The target is a DUF2513 domain-containing protein from a Gemmatimonadales bacterium, or possibly one domain of it. Its binding site combines one face of a helix near the N-terminus with the long, acidic loop that follows. The binder is a nanobody, numbered sequentially along its chain rather than by an antibody convention. All structures and binding effects here come from computation, not experiment.

Target sequence: MKRDSILLARILKTIEAAPYDFSDTPLDLDLEGYSEDAIAYHVLLLHEAGMITASTHGISDDGRIRPRPIRLTWKGHEYLERTANGMSEEA

Starting nanobody: QVQLQESGGGLVQPGGSLRLSCAASGSTSRIFATGWYRQAPGKQREQVATIYKGGFTLYADSVKGRFTISRDNAKNTVYLQMNSLKPEDTAVYYCNAKFFSSPRRQSESWGQGTQVTVSS

Predicted structure:
């Protein structure tokens, strides 16, 4: 499964927009045009990269365990701020 | 509850321009993202452009440089300026608004769609 930069940005922006209630309750993502597997894979990548915290104990509708995002880390916030200032990943 | 009304679709020649409007009503203060999606016959619905509450925008690669999404907060309206239209842009265009129904649960509303047809 290829890494999709638009999907990564949509995941991060959705997490940023969520109210923080001082709990570790995972955020449910439903992003049109993307499968649950694609969303879960990109959440895993963001977690691996240290941009988000995530729960690995959630059970999806199909009974498979998929990581679910909780919040942005400091690094995740910095990435979004650099992207919002027009920095490009394309070199 | 959020209601969305699209307008501005129509028939246009290749190279032409259209501006779509999406007017939101109801509980609009909780909207964190508004966007345009499109569906051509026989294809899956795809994201075209999204604008987030803070002004951050995302575009599909196929429309970058040709389409511009913008927002008028006073009118609760989001616009899609579509320039340099191609036959491949022919689709039903849907407005979508995303909001949080609770701190950890998102919800969304869809418009009914507006047809854009690009042909000679």
């Amino acid at each position: 499964m290829k890494r999709d930069s638009i999907l990564l940005a949509r995941i991060l922006k959705t997490i940023e927009a969520a109210p923080y209630d001082f709990s570790d309750t995972p955020l449910d993502l439903d992003l049109e045009g993307y499968s649950e597997d694609a969303i879960a894979y990109h959440v895993l990548l963001l977690h691996e990269a240290g941009m988000i915290t995530a729960s690995t104990h959630g059970i999806s509708d199909d009974g498979r365990i998929r990581p679910r995002p909780i919040r942005l880390t400091w690094k995740g916030h910095e990435y979004l701020e650099r992207t919002a200032n027009g920095m490009s990943e394309e070199a | 509850q959020v209601q969305l009304q699209e307008s501005g679709g129509g028939l246009v020649q290749p190279g032409g321009s259209l501006r779509l409007s999406c007017a939101a009503s109801g509980s609009t203060s909780r909207i964190f993202a508004t966007g345009w999606y499109r569906q051509a016959p026989g294809k899956q619905r795809e994201q075209v452009a999204t604008i987030y509450k803070g002004g951050f925008t995302l575009y599909a690669d196929s429309v970058k440089g040709r389409f511009t999404i913008s927002r008028d907060n006073a009118k609760n309206t989001v616009y899609l300026q579509m320039n340099s239209l191609k036959p491949e842009d022919t689709a039903v265009y849907y407005c979508n608004a995303k909001f949080f129904s609770s701190p950890r649960r998102q919800s969304e509303s869809w418009g009914q769609g507006t047809q854009v047809t690009v042909s000679s």

The nanobody's CDR2 lies against target A9, R10 and K13, CDR1 meets T14 and A17, and CDR3 follows the loop from P19 toward E32. Each step alters the working design, the best so far, and is compared with it.

Step 1 makes two changes in CDR3, N96->D and F100->Y, and the predicted outcome is a gain of affinity. The tyrosine keeps the old ring's contacts with target A17, A18, P19 and L27 and adds a hydrogen bond to the T14 backbone. Position 96 has no stable contact either way. The new bond may help, but the two effects cannot be separated. Both changes are carried forward.

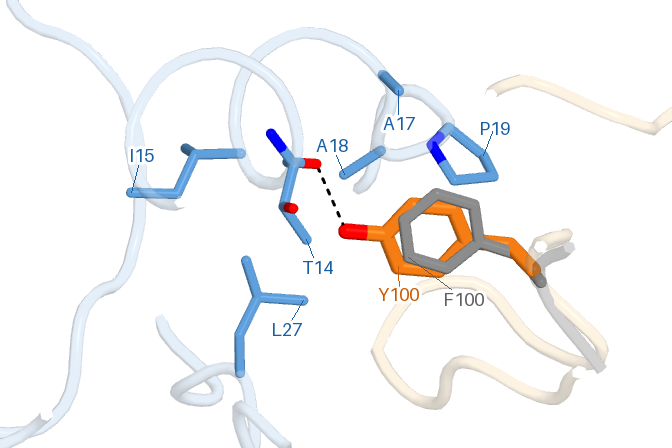
F100->Y beside target T14, A17, A18, P19 and L27, with the old side chain gray, the new one orange and the target blue. These views use one predicted model apiece and draw its polar contacts as dashes; the text counts only contacts that most of the models share.

In step 2, F32->T, Y52->I, L58->F and K98->R likely disfavor complex formation strongly. No reliable binding arrangement emerges. The set removes the rings lying against target T14, A17 and K13 and enlarges two residues near R10, so blame cannot be assigned to any one change.

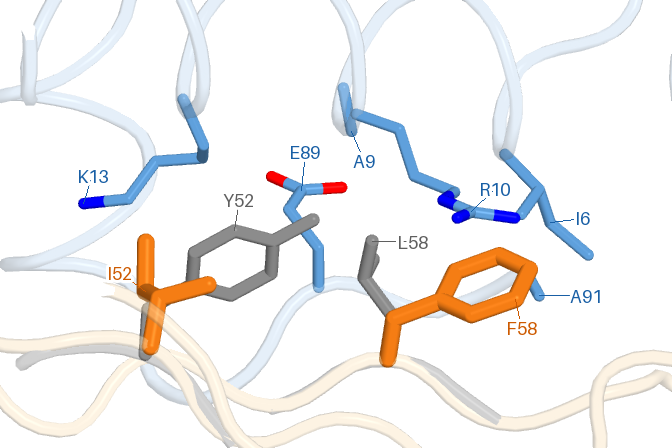
Y52->I and L58->F near target A9, R10 and K13, with the variant laid onto the earlier design's pose.

In step 3, T50->L, K98->N, Y100->F and Q106->Y make the nanobody a better predicted binder. L50 reaches target R10, which the threonine did not steadily touch, and N98 removes a positive charge beside that arginine. Binder E108 now forms a salt bridge with R10. Y106 trades glutamine's hydrogen bond to the D28 backbone for packing against L29, D30 and L31, while still touching T14. F100 gives up the tyrosine's hydrogen bond but stays in place. Better packing and less repulsion plausibly share the credit, and all four changes enter the working design.

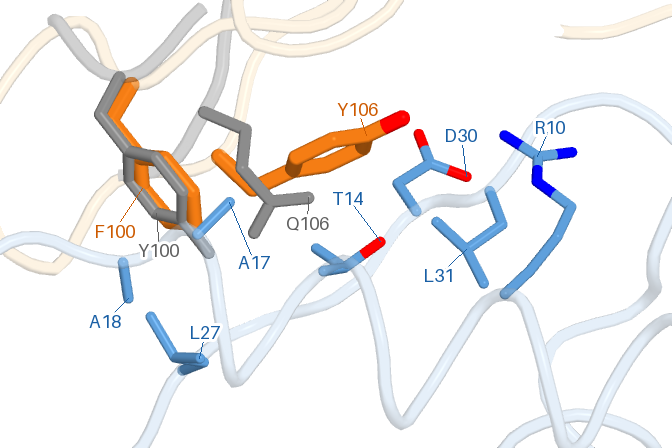
Y100->F and Q106->Y among target R10, T14, A17, L27, D30 and L31.

Step 4 applies F32->L, T57->F, F100->L and Y106->S, yielding a much looser binder in the prediction. The complex cannot be placed with confidence. Three rings that covered the target's helix and loop disappear together, a likely cause, although the added bulk at peripheral position 57 may also matter.

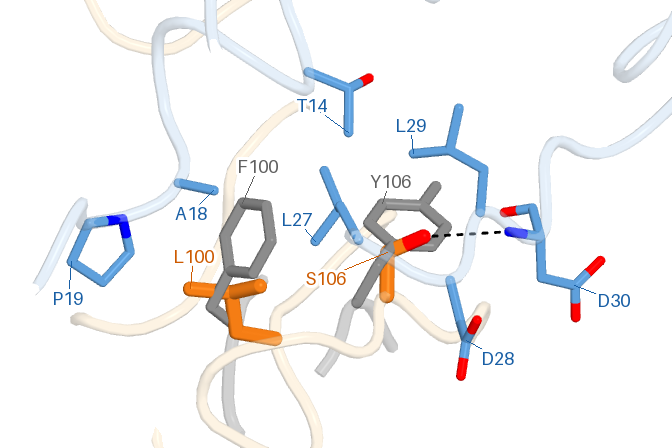
Y106->S and F100->L near target T14, P19, L27, L29 and D30.

For F100->V alone, in step 5, the computed result is a large loss of affinity. The phenylalanine spans target T14, A17, A18, P19 and L27, and with valine the model finds no dependable pose. Hydrophobicity alone seems insufficient: a short, branched side chain probably cannot bridge helix and loop.

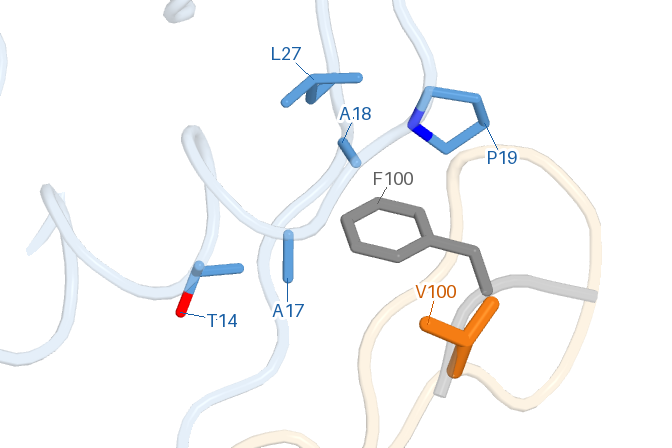
F100->V beside target T14, A17, A18, P19 and L27.

In step 6, F56->G, N98->S, F100->M and Y106->I are expected to weigh heavily against complex formation. The binding geometry again becomes uncertain. Methionine and isoleucine are nonpolar but lack a ring's flat face, and glycine leaves nothing to cover target K13 and A84. Their separate costs are unknown.

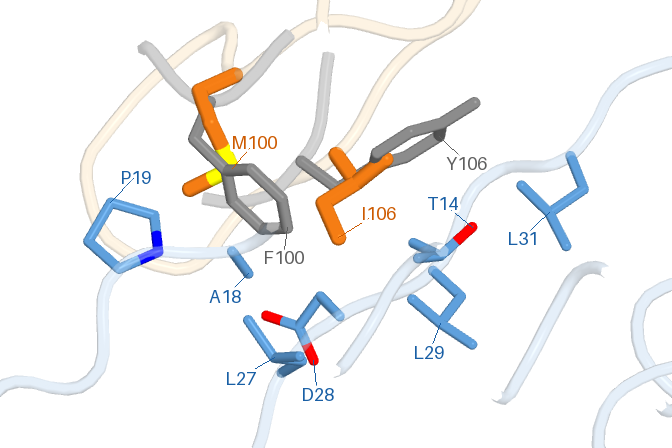
Y106->I and F100->M near target T14, P19, L27, L29 and L31.

Step 7, Y52->D in CDR2, makes a poorer predicted binder than the working design. The aspartate still touches target K13 and forms a salt bridge with it, but also sits close to the negative E16. Repulsion and the loss of a ring against the lysine's hydrocarbon stem may outweigh the new ion pair.

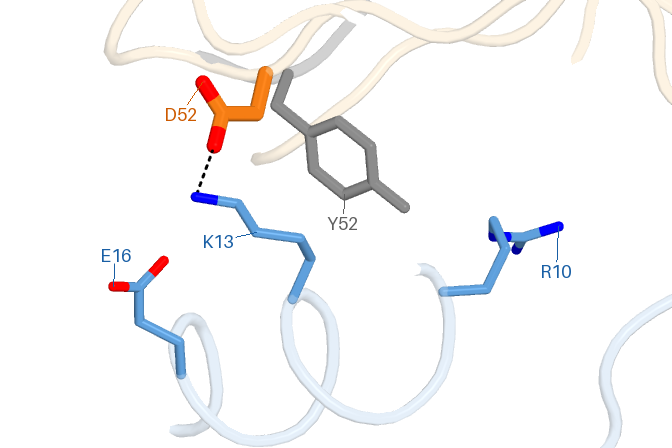
Y52->D with target R10, K13 and E16.

L58->P, applied in step 8, yields a looser modelled complex. Leucine rests against target A9 and A91, whereas proline makes no lasting contact. Proline also removes a backbone NH and may distort this stretch of CDR2. A new contact between binder F56 and target M87 apparently does not compensate.

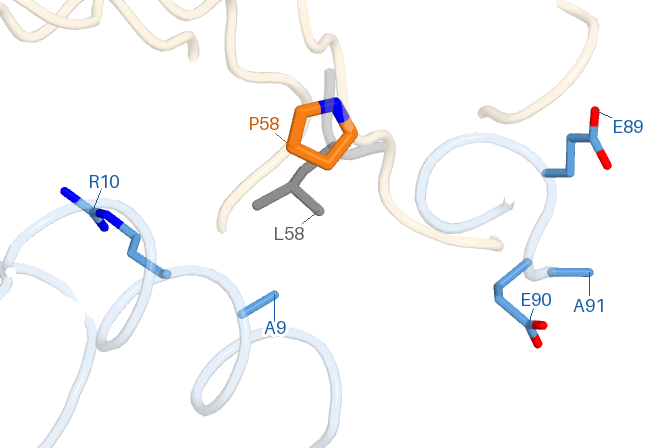
L58->P near target A9, R10 and A91.

Step 9 pairs F32->N with Y59->F, for a large predicted loss of affinity. The CDR1 ring covered target T14 and A17, while asparagine only grazes A17. Binder Y106 also loses its contacts with L29 and D30. Because position 59 is marginal before and after, the missing ring at 32 is the likelier cause, though it is not tested alone.

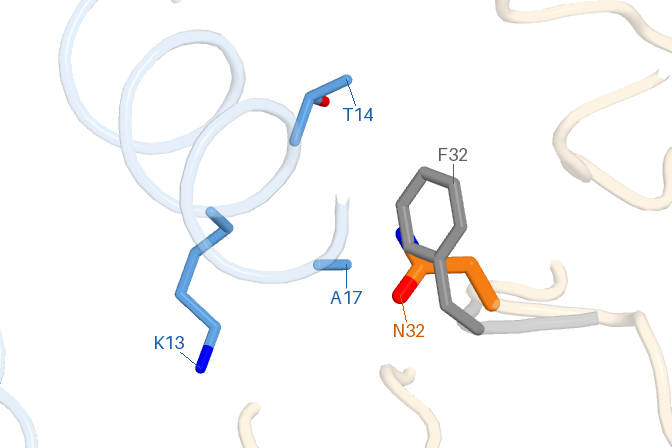
F32->N beside target K13, T14 and A17.

In step 10, P103->M and R104->T likely leave complex formation about unaffected. Methionine keeps the contact with target D21 and adds P19. Threonine loses arginine's hydrogen bonds to the T25 and I70 backbones, but lies against T25, P26 and L27 and pairs its main chain with that of D28. Gains and losses appear to balance, and the working design stays as it is.

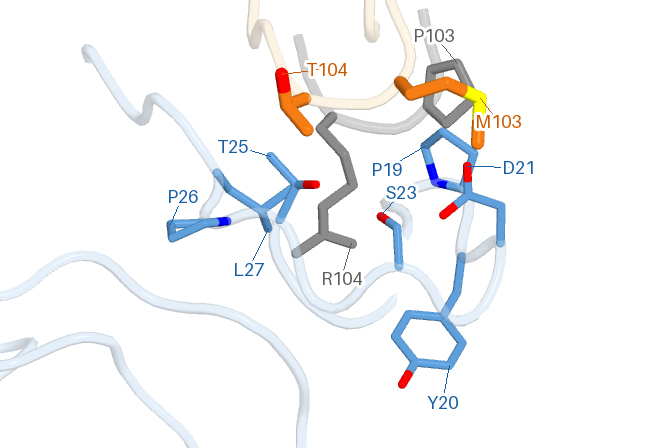
R104->T and P103->M along target P19, D21, T25, P26 and L27.

Relative to the working design, Y52->F and N98->L in step 11 give a roughly equivalent predicted binder. Phenylalanine lies against target K13 as tyrosine did, and leucine, like asparagine, only brushes R10. Binder L58 gains contact with R10. The pair is not adopted.

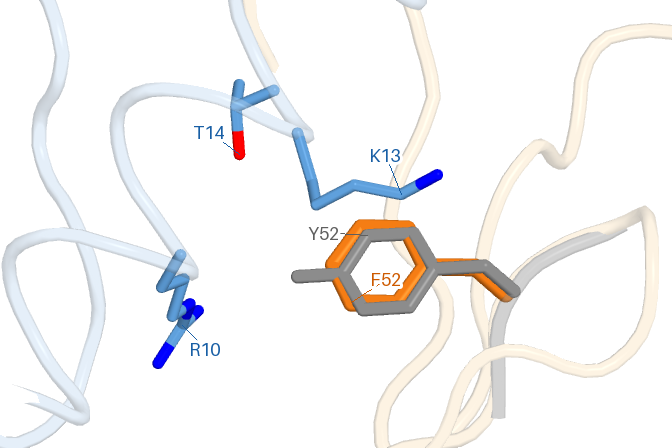
Y52->F with target R10, K13 and T14.

Y52->F by itself, in step 12, yields a tighter computed complex and is carried forward. The ring stays against K13 and L58 again reaches R10, while F100 loses contact with T14 and Y106 with D30. These shifts do not clearly explain the gain, though the hydroxyl appears dispensable. Comparison with step 11 suggests that N98->L offsets the benefit, perhaps because a polar residue better suits R10.

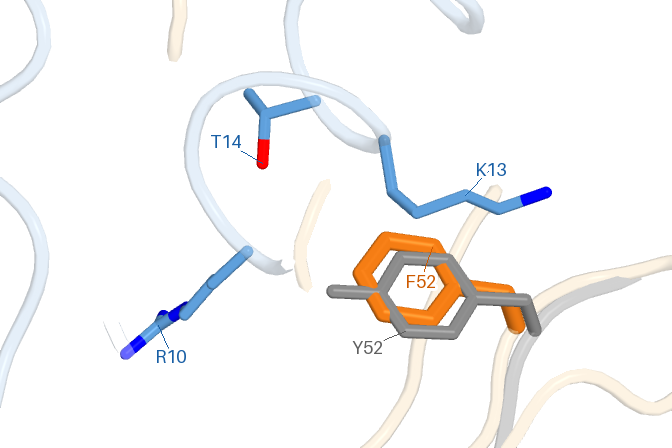
Y52->F as a single change, with target R10, K13 and T14.

For R105->K in step 13, the prediction is essentially no change in affinity. Neither side chain engages the target steadily, so little is at stake in exchanging one positive residue for another. Neighboring Y106 regains contact with target D30, but the arginine is retained.

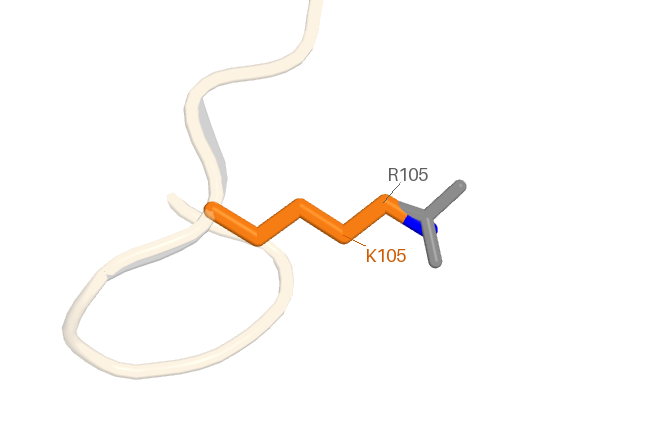
R105->K, with no target residue close enough to be drawn.

In step 14, F56->L, L58->A, P103->S and Y106->E likely disfavor complex formation by a wide margin. No convincing pose remains. The set shrinks the CDR2 residues covering target A9, R10 and K13 and removes the proline beside D21. It also puts a negative charge near the acidic loop, replacing a tyrosine that by now hydrogen-bonds to R10. Any of these could contribute.

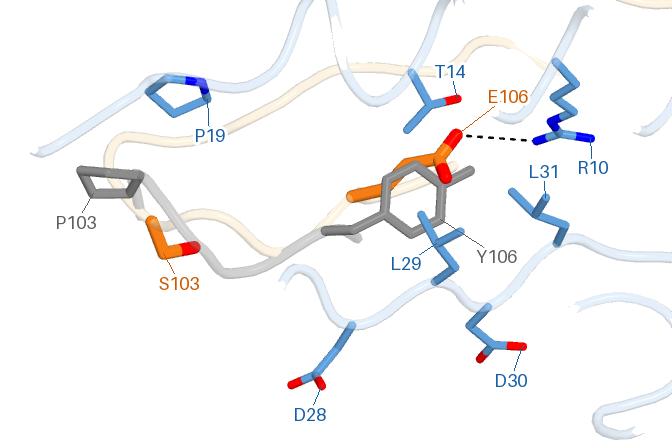
Y106->E and P103->S near target R10, T14, P19, D28 and D30.

In step 15, L50->T, F52->Y, D96->N and Y106->A make a far poorer predicted binder. The first three restore starting residues, and T50 no longer holds target R10. Alanine loses the tyrosine's bond to R10 and its packing against T14, L29 and L31. CDR3 gains backbone hydrogen bonds and an R105 salt bridge with target D28, but framework contacts with R10 and E32 are lost. The added polar links seem a poor substitute for the lost packing.

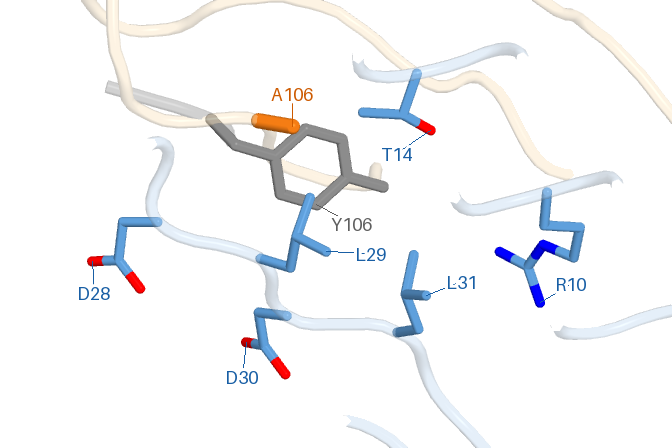
Y106->A among target R10, T14, D28, L29 and L31.

Step 16 applies F52->D, F56->I, R104->S and Y106->H, yielding a much looser modelled complex with no trustworthy geometry. Both rings against target K13 are gone, serine lacks arginine's reach, and histidine is smaller and more polar than tyrosine. Aspartate at 52 was already unfavorable alone, but the other effects are unresolved.

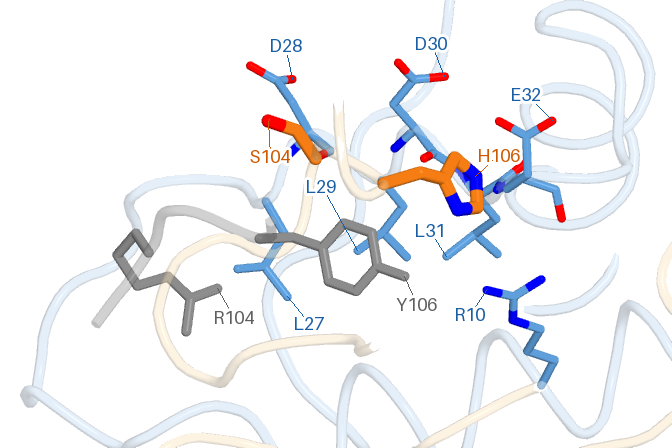
R104->S and Y106->H near target R10, L27, D28, L29 and L31, with the variant laid onto the earlier design's pose.

For step 17, with F52->Y, F56->I, F100->I and R104->Q, the predicted outcome is a large loss of affinity. The model cannot settle on a binding mode. Isoleucine at 100 may fall short as valine did, although the changes against target K13, T25 and I70 could add to the damage.

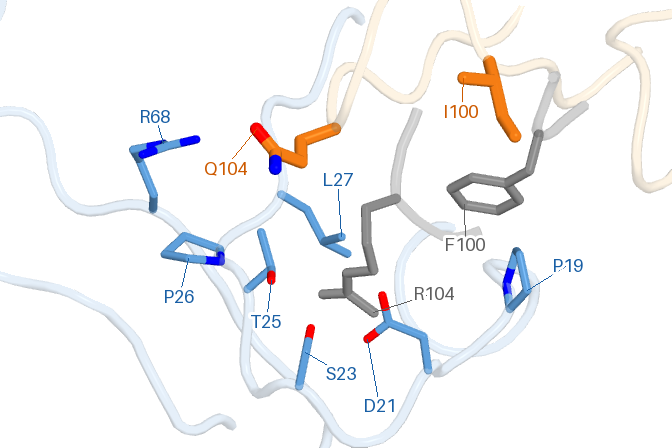
R104->Q and F100->I near target P19, D21, T25 and L27.

The best design is the one from step 12, predicted to bind far better than the start and with a confidently modelled interface. It carries T50->L, Y52->F, N96->D, K98->N and Q106->Y.

Final nanobody: QVQLQESGGGLVQPGGSLRLSCAASGSTSRIFATGWYRQAPGKQREQVALIFKGGFTLYADSVKGRFTISRDNAKNTVYLQMNSLKPEDTAVYYCDANFFSSPRRYSESWGQGTQVTVSS

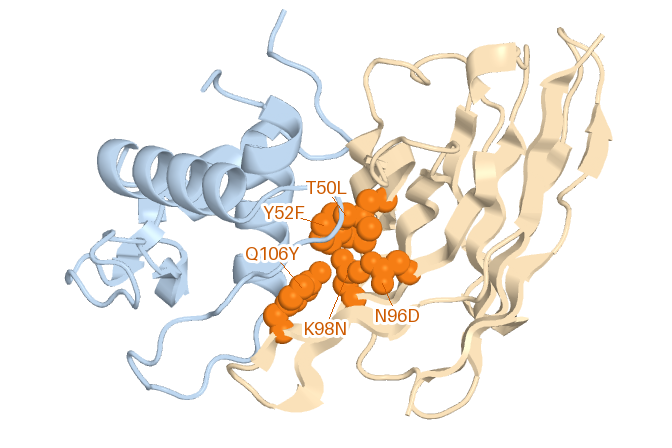
The final complex, with the target pale blue, the binder pale orange and side chains that differ from the start as orange spheres.

For this target, the predictions favor aromatic rings along the helix and its junction with the loop. The clearest case is binder position 100, against target A17, A18, P19 and L27, where phenylalanine and tyrosine both serve. Phenylalanine at 52 suits K13. F32 over T14 and A17, F56 over A9 and K13, and Y106 over T14, L29 and L31 also appear important, though they are only changed in combination.

Target R10 is best served by packing from binder L50 and L58, hydrogen bonds from Y37, Q47, N98 and Y106, and a salt bridge from E108. Positions 103 to 105 tolerate some variation. The predictions discourage small or aliphatic replacements for the rings, aspartate at 52 and proline at 58, and, less certainly, a positive charge at 98.